Mutating a nanobody against a glutamine amidotransferase

The target was an SNO glutamine amidotransferase family protein from the Terrabacteria group, possibly a single domain of it: MTVERNSYGRQLGSFHTTGEVTGVGGDVPMTFIRAPKITHVGKGVNILARVAQSPVVVRRGARLVVAFHPELDVDPRMHRLSLSL

The starting binder was this 121-residue nanobody: QVQLVETGGGSVQAGDSLTLSCAASERIENIAILGWYRQVPGKEREPVAALFTKSGYTNYADSVEGRFTISRDNAKNTMYLRMSSLKPEDTAVYYCAAYVRESGGYLPGYWGQGTQVTVSS

In silico complex, binder last:
């Protein structure tokens, strides 16, 4: 992933929150396990969600990258988004 | 890359049971979410069932809950959809699907080729 953003650190830490994801909806559960921040956003990359101003969901064409672990939450919406691309 | 191959589709009568199989090219315990979808011509694919492999949690569409069961056999590298009390409305092409989390946060999704299920009244 080419990501162009320097933020306040190299990791988001480990925590749980919820947030809105463009194209998915609100209250998407987000479990972070010492996740690296997405630091550079190249041409053609759409940011679909941010947590504390850091991109946490990005998309380029059919490629979806997330900083959290959707597999640890019982919400299939990120899975469904990935399959639809 | 994950390849998925569905088998077990066919023609049955209303009230019958049928079990679909989905063989995976990778170990299914390493796949984060396993799923079944179906598609009626002229409509979008709709979710039918999902299995979260780490927790064992399962989720079903309202229209099939109580009649369909998703399961897996890790030793055979295969996921299943057991369909009972079939109705003509269940007629569709059924697709298995896999969601994988790869390094760097990449979330690829993979589809099988589909298998036809036809339920006659």
């Amino acid at each position: 992933m080419t990501v162009e953003r320097n933020s306040y650190g190299r990791q988001l830490g480990s925590f749980h929150t919820t947030g809105e994801v463009t194209g998915v909806g609100g209250d998407v559960p987000m479990t972070f396990i010492r996740a690296p921040k997405i630091t550079h956003v190249g041409k053609g990359v759409n940011i679909l969600a941010r947590v504390a101003q850091s991109p946490v969901v990005v998309r380029r064409g059919a490629r979806l990258v997330v900083a959290f672990h959707p597999e640890l939450d019982v919400d299939p919406r990120m899975h469904r988004l990935s399959l639809s691309l | 890359q994950v390849q998925l191959v569905e088998t077990g589709g066919g023609s049955v009568q209303a009230g019958d049971s049928l079990t679909l199989s989905c063989a995976a090219s990778e170990r299914i315990e390493n796949i984060a979410i396993l799923g079944w979808y179906r598609q009626v011509p002229g409509k979008e694919r709709e979710p039918v069932a999902a299995l979260f492999t780490k927790s064992g949690y399962t989720n079903y569409a309202d229209s099939v809950e109580g009649r369909f069961t998703i399961s897996r056999d890790n030793a055979k590298n295969t996921m299943y959809l057991r369909m009972s009390s079939l109705k003509p409305e269940d007629t569709a092409v059924y697709y298995c699907a896999a969601y994988v989390r790869e390094s760097g946060g990449y979330l690829p999704g993979y589809w099988g080729q589909g298998t036809q299920v036809t339920v006659s009244s």

Positions are numbered sequentially along each chain, with no antibody scheme. Every structure and binding outcome here is a computer model's prediction, and none was measured.

Let's begin with the site. It ran along a target strand, R63 to V66, through a loop into a short helix, P70 to L72, and on past D73 and V74 to a helix carrying P76, H79, R80, S82 and L83. The nanobody's CDR3 lay along the strand and reached the helices, CDR1 touched target E71 and H79, and CDR2 covered target V74. Framework residues met target R80 and L83. Each variant was made from the best design so far, the incumbent, and compared with it.

Variant 1. With A32T, G104S, L107F and P108L together, the nanobody was predicted to bind more weakly. A32 had rested against target E71, while G104 and P108 only grazed target V65 and S82. L107 had done more, touching target V66 and P70 and hydrogen bonding through its backbone to L64 and S82. The model could not place this variant reliably, so we cannot single out a mutation. The starting design stayed the incumbent.

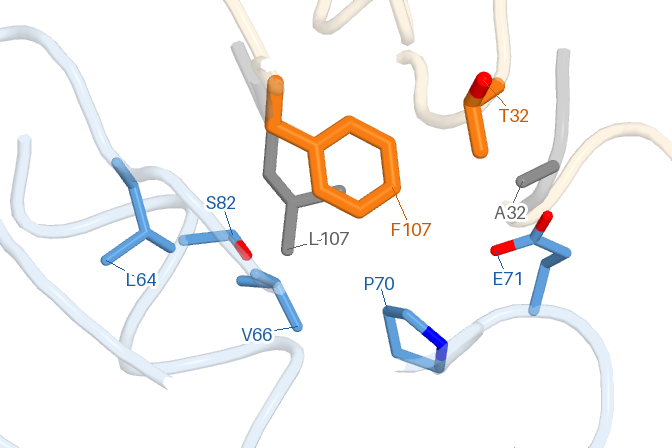
L107F and A32T with target L64, V66, P70, E71 and S82; in close-ups, old side chains are gray, new ones orange and target residues blue. Dashes in these pictures mark polar contacts in a single prediction; the description keeps to bonds found in a majority of the models.

Variant 2. Y99L, in CDR3, was predicted to bind more tightly. Leucine lay against target H79, as tyrosine had, and over in CDR2, F52 picked up a contact with target D73. A smaller aliphatic side chain may have let the nanobody settle more comfortably against the helix. Y99L was carried forward in the new incumbent.

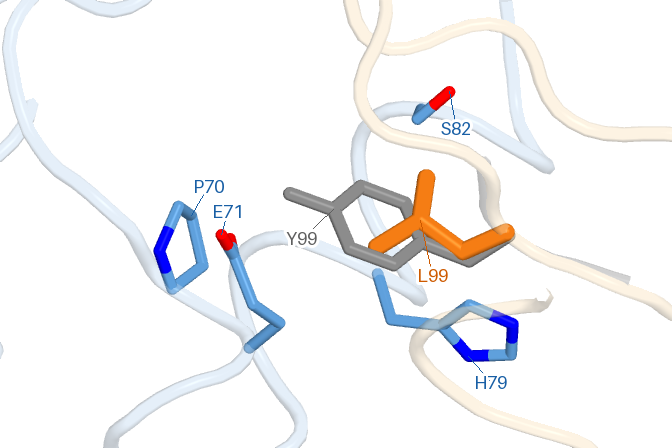
Y99L with target P70, E71, H79 and S82.

Variant 3. Next came F52L, in CDR2, and predicted binding was much weaker. The phenylalanine ring had spread across target D73, V74, D75 and P76. With leucine, no dependable pose emerged. Perhaps, with these neighbours around it, the smaller side chain could not replace that coverage. The incumbent kept F52.

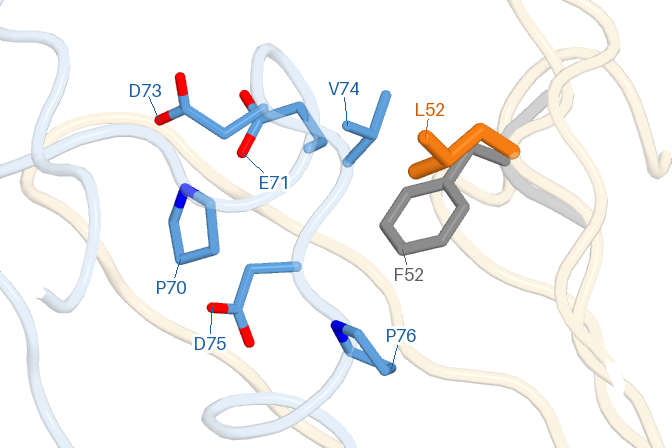
F52L, laid onto the earlier design's pose, with target P70, E71 and D73 to P76.

Variant 4. Y106R, in CDR3, was predicted to bind far more weakly and was dropped. The tyrosine had leaned on target R63, an arrangement that can pair an aromatic face with a positive charge. Arginine gave up the ring and brought a like charge, which may have been costly in this setting, though the pose was too uncertain to tell.

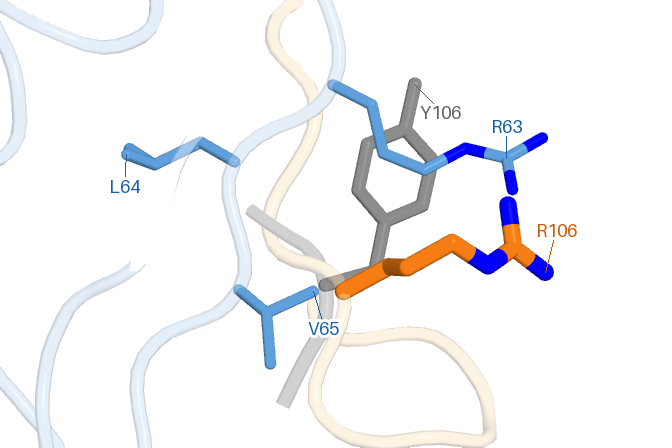
Y106R with target R63, L64 and V65.

Variant 5. The combination of L34I, T53E, K54R and S55T was also expected to bind much more weakly. K54 had touched target L72 and S55 had brushed V74, while L34 and T53 had no consistent target contact. The variant could not be positioned with confidence, and those sparse contacts do not explain so large a loss. The incumbent stood.

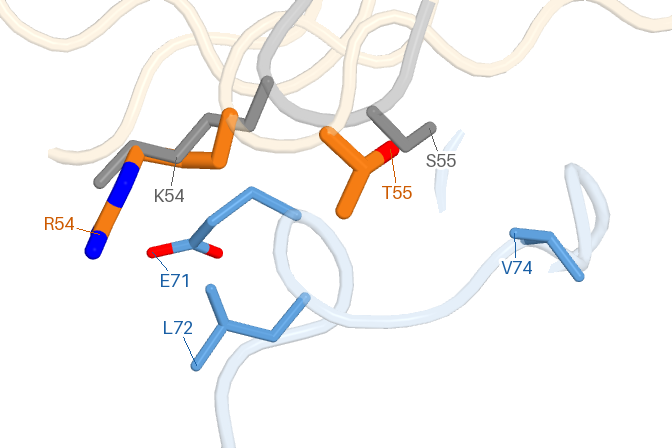
K54R and S55T with target E71, L72 and V74.

Variant 6. Back at position 52, F52N was predicted to bind far more weakly, and was discarded. Asparagine is short and polar, so it plausibly offered too little nonpolar surface to target V74 and P76, where the ring had sat. The model found no convincing arrangement for it.

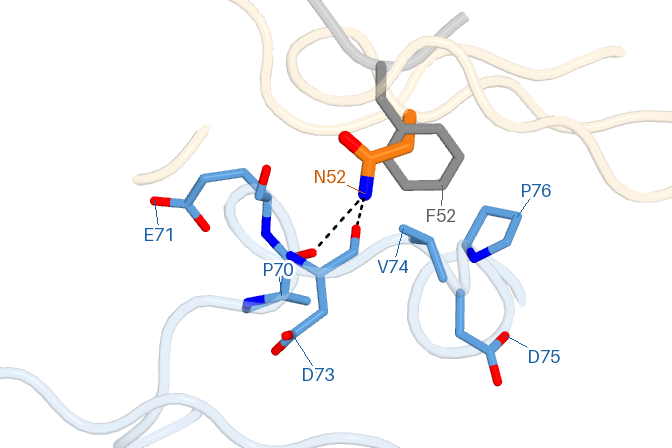
F52N with target P70, E71 and D73 to P76.

Variant 7. A32L, I33V, S55P and L107F came as a set, and predicted binding weakened sharply. The set changed the CDR1 residues facing target E71 and H79, put a proline into CDR2 near target V74, and enlarged the CDR3 side chain beside target V66 and P70. Any of these could have mattered, and no reliable pose was available to separate them. None was kept.

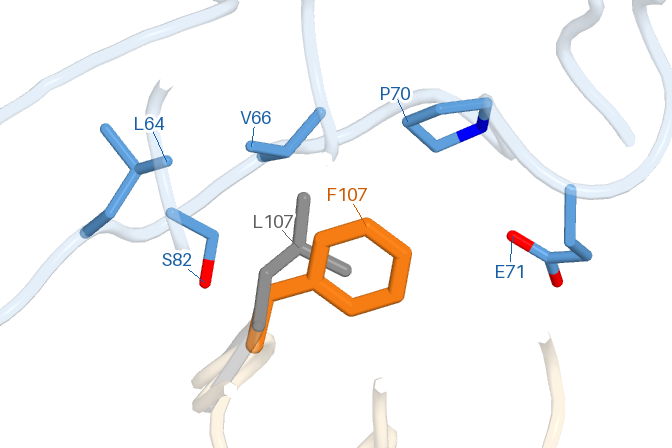
L107F with target L64, V66, P70, E71 and S82.

Variant 8. L107F on its own was predicted to bind much more weakly. Leucine had fitted against target V66 and P70, with its backbone bonded to L64 and S82. The phenylalanine variant had no trustworthy pose; a rigid ring was probably too bulky for that space. This mutation may therefore have contributed to the losses in variants 1 and 7. L107 stayed.

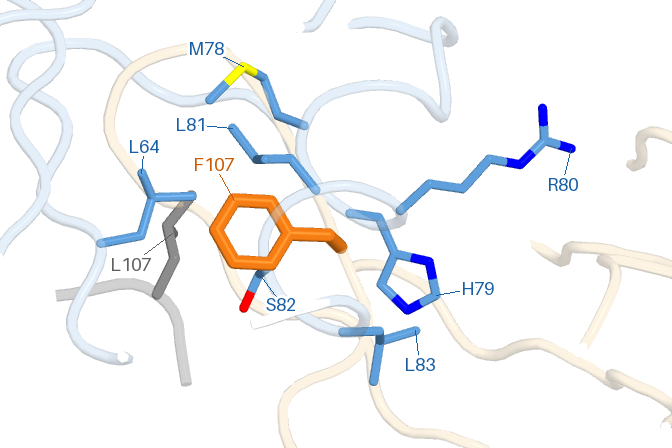
L107F, laid onto the earlier design's pose, with target L64 and M78 to L83.

Variant 9. For Y106E, the prediction was far weaker binding. Yet the glutamate formed a salt bridge with target R63, where tyrosine had simply rested, and the nanobody's I33 gained a contact with target E71. The contacts alone do not account for the loss. One possibility is that the charge pair did not repay the cost of stripping water from it and losing the ring. The incumbent kept Y106.

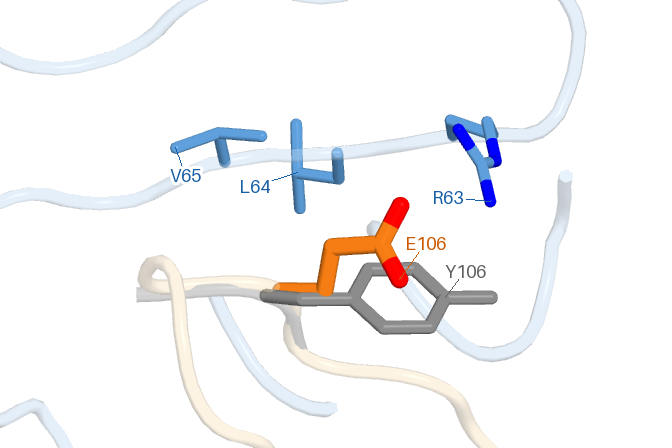
Y106E with target R63, L64 and V65.

Variant 10. I33R, in CDR1, was predicted to bind much more weakly and was set aside. Isoleucine had presented a compact nonpolar surface to target H79. A long, charged side chain may have been hard to accommodate there, although the model offered no firm pose to check.

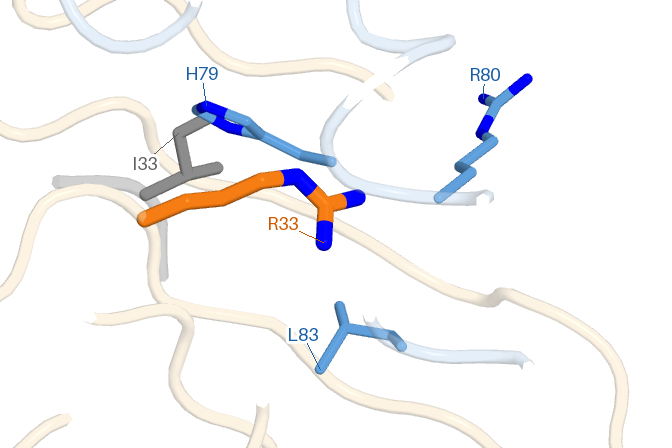
I33R with target H79, R80 and L83.

Variant 11. Y106F removed just a hydroxyl, and the result was predicted to bind more weakly. Phenylalanine still lay against target R63 and now reached V65 too, so the contacts leave the loss unexplained. It was milder than the losses with arginine or glutamate, suggesting that the ring was useful in this incumbent. Tyrosine remained.

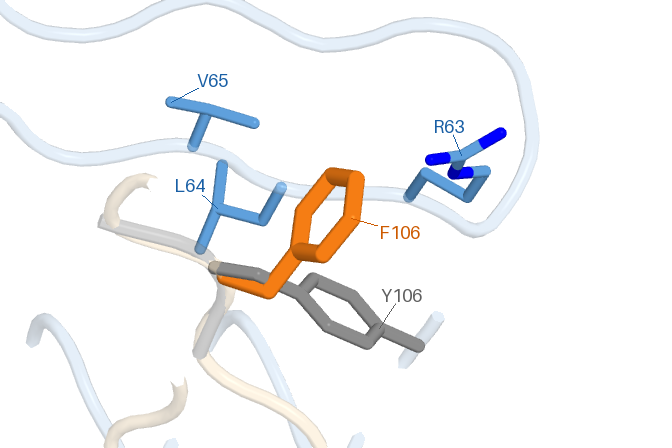
Y106F with target R63, L64 and V65.

Variant 12. With A98K, in CDR3, the nanobody was expected to bind far more weakly. Alanine had made only glancing contact with target H79 and L83, and the lysine variant could not be placed securely. A long, charged side chain might have crowded the interface or disturbed the base of the loop. A98 was retained.

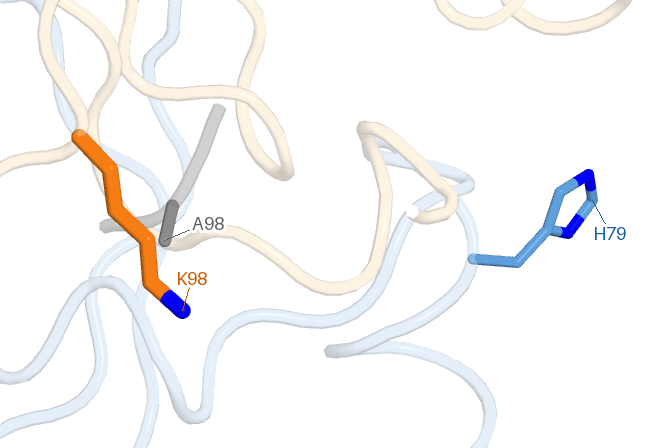
A98K with target H79.

Variant 13. P108N, further along CDR3, was predicted to bind much more weakly as well. Proline had scarcely reached target S82, so lost contact is an unlikely explanation. It does restrict the backbone, and may have held the neighbouring L107 in position. With no dependable pose, that remained a guess, and the incumbent was unchanged.

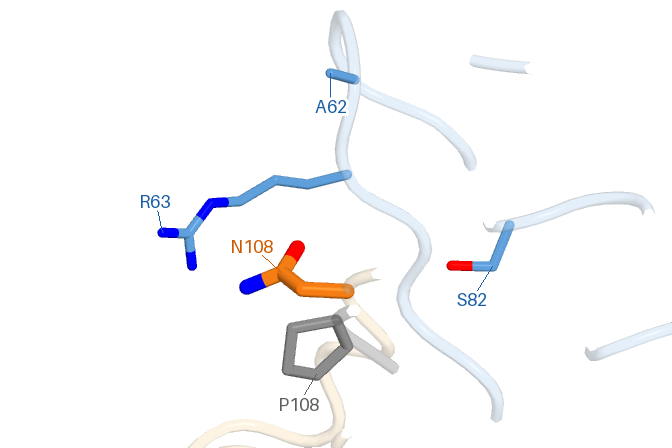
P108N with target A62, R63 and S82.

Variant 14. F52L, Y57R, G105M and Y106R, taken together, were predicted to bind far more tightly. In CDR2, L52 kept target D73 and V74 but exchanged D75 and P76 for E71 and L72. R57 preserved tyrosine's contact with target V74 and added a hydrogen bond to the backbone of L72. In CDR3, M105 kept glycine's backbone hydrogen bond with target V66, while its flexible side chain spread over a nonpolar patch of P36, I38, V65, V66 and A67. R106 lay against target R63 despite their like charges. Elsewhere in the nanobody, I33 gained target E71, P47 gained target P76, and the R45 backbone bonded to target R80. L107 lost its contacts with target L64 and V66, and R101 stopped packing against target H69. Remember that F52L and Y106R had each fared badly alone. The new contacts of M105 and R57 may have supported a shifted fit that accommodated them, but neither mutation was tested separately. All four went into the new incumbent.

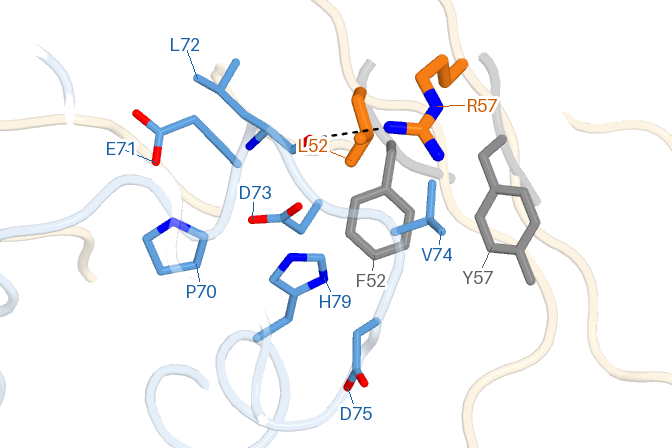
F52L and Y57R with target P70 to D75 and H79.

Variant 15. R106L was predicted to bind far more weakly than this new incumbent. It removed the like charge beside target R63, which you might expect to help, but the model could no longer settle on a pose. Arginine's reach or polarity may have mattered more here than the repulsion. R106 stayed.

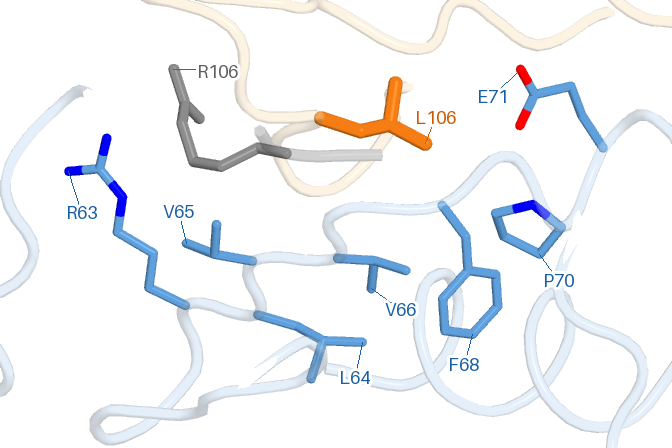
R106L with target R63 to V66, F68, P70 and E71.

Variant 16. The prediction for L52W was much weaker binding. Tryptophan kept target E71, D73 and V74 and hydrogen bonded to the backbone of P70 and D73, but lost L72. The nanobody's R45, P47 and R57 gave up the contacts gained in variant 14, while R101 and L107 recovered those they had lost. The bulky ring seems to have pushed the complex back toward its earlier fit. The incumbent kept L52.

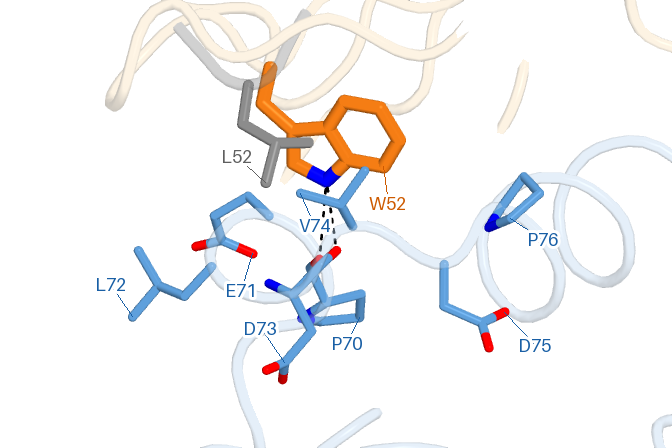
L52W with target P70 to P76.

Variant 17. I33R, L52H, A97D and R106E, combined, were predicted to bind far more weakly and were not kept. Charges replaced the nonpolar side chains of I33, beside target E71 and H79, and A97, beside target L83. The residue over target E71 to V74 became polar, and the charge next to target R63 was reversed. No reliable pose resulted, and although I33R had already fared badly alone, the blame cannot be divided.

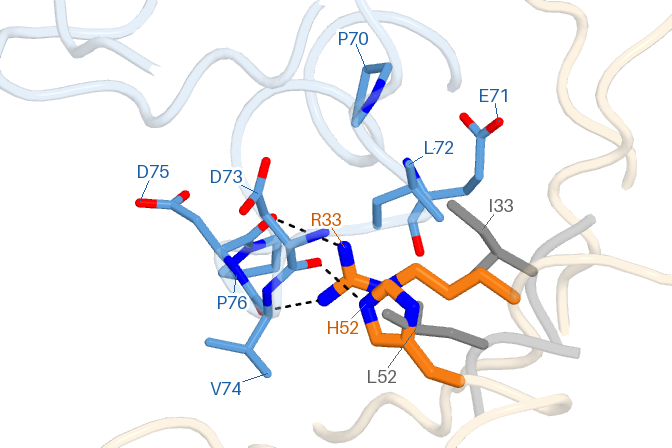
L52H and I33R with target P70 to P76.

Variant 18. A32M, in CDR1, was expected to bind much more weakly. Alanine's methyl group had sat against target E71, and the methionine variant had no clear placement. There was probably little spare room, which would also fit variants 1 and 7, where this residue grew alongside other mutations. A32 remained.

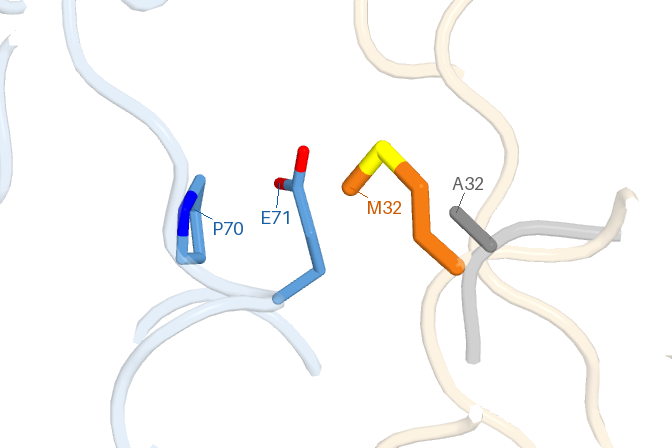
A32M with target P70 and E71.

Variant 19. K54E, T58Y, N59R and R106D together were predicted to bind far more weakly. N59 had lain against target V74, while K54 and T58 only skimmed target L72 and V74. Aspartate at 106 could in principle have paired with target R63, but the model gave no credible pose showing it, and no single cause can be assigned. The incumbent held.

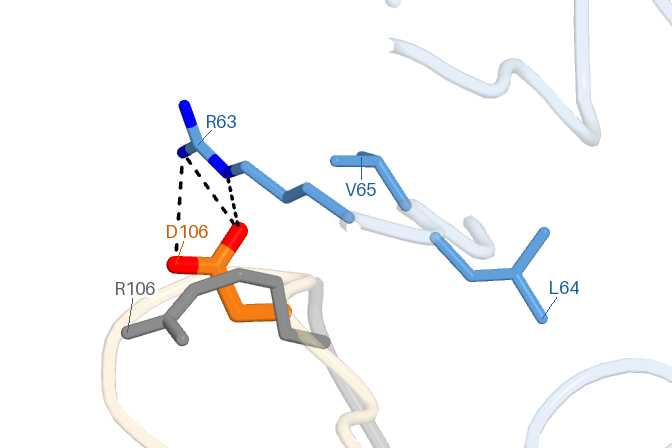
R106D with target R63, L64 and V65.

The best design overall was variant 14, carrying F52L, Y57R, Y99L, G105M and Y106R. It had a confidently modelled interface and was predicted to bind far more tightly than the start. Its sequence was: QVQLVETGGGSVQAGDSLTLSCAASERIENIAILGWYRQVPGKEREPVAALLTKSGRTNYADSVEGRFTISRDNAKNTMYLRMSSLKPEDTAVYYCAALVRESGMRLPGYWGQGTQVTVSS

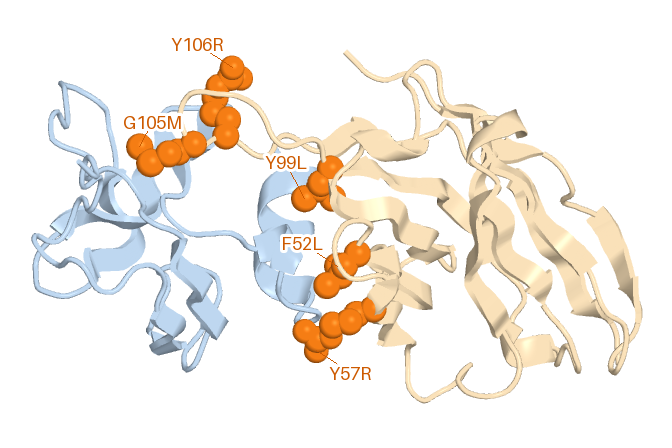
The whole final complex, with the target pale blue, the nanobody pale orange and side chains that differ from the start as orange spheres.

So what did this target want? Along its strand, the predictions favored a CDR3 backbone bonded to V66, in a design where methionine at binder position 105 covered the patch around target P36, I38 and V65. At the short helix, they favored a small binder residue at 32 and leucine at 107. Nearby, the nanobody's R101, never varied, hydrogen bonded to target F68 and H69 and formed a salt bridge with E71. Around target H79 and L83, they favored nonpolar side chains: the binder's I33, A97 and L99, backed by framework Y37 and W111.

Binder positions 52 and 106 depended on their company. Phenylalanine and tyrosine were preferred at first, while leucine and arginine did well only alongside R57 and M105, with L52 and R57 covering target L72 and V74. Those four are best carried as a set.

The predictions went against extra bulk at binder positions 32 and 107, asparagine or tryptophan at 52, long positive side chains at 33 and 98, and asparagine in place of P108. They also never favored an acid at 106, even when it formed a salt bridge with target R63.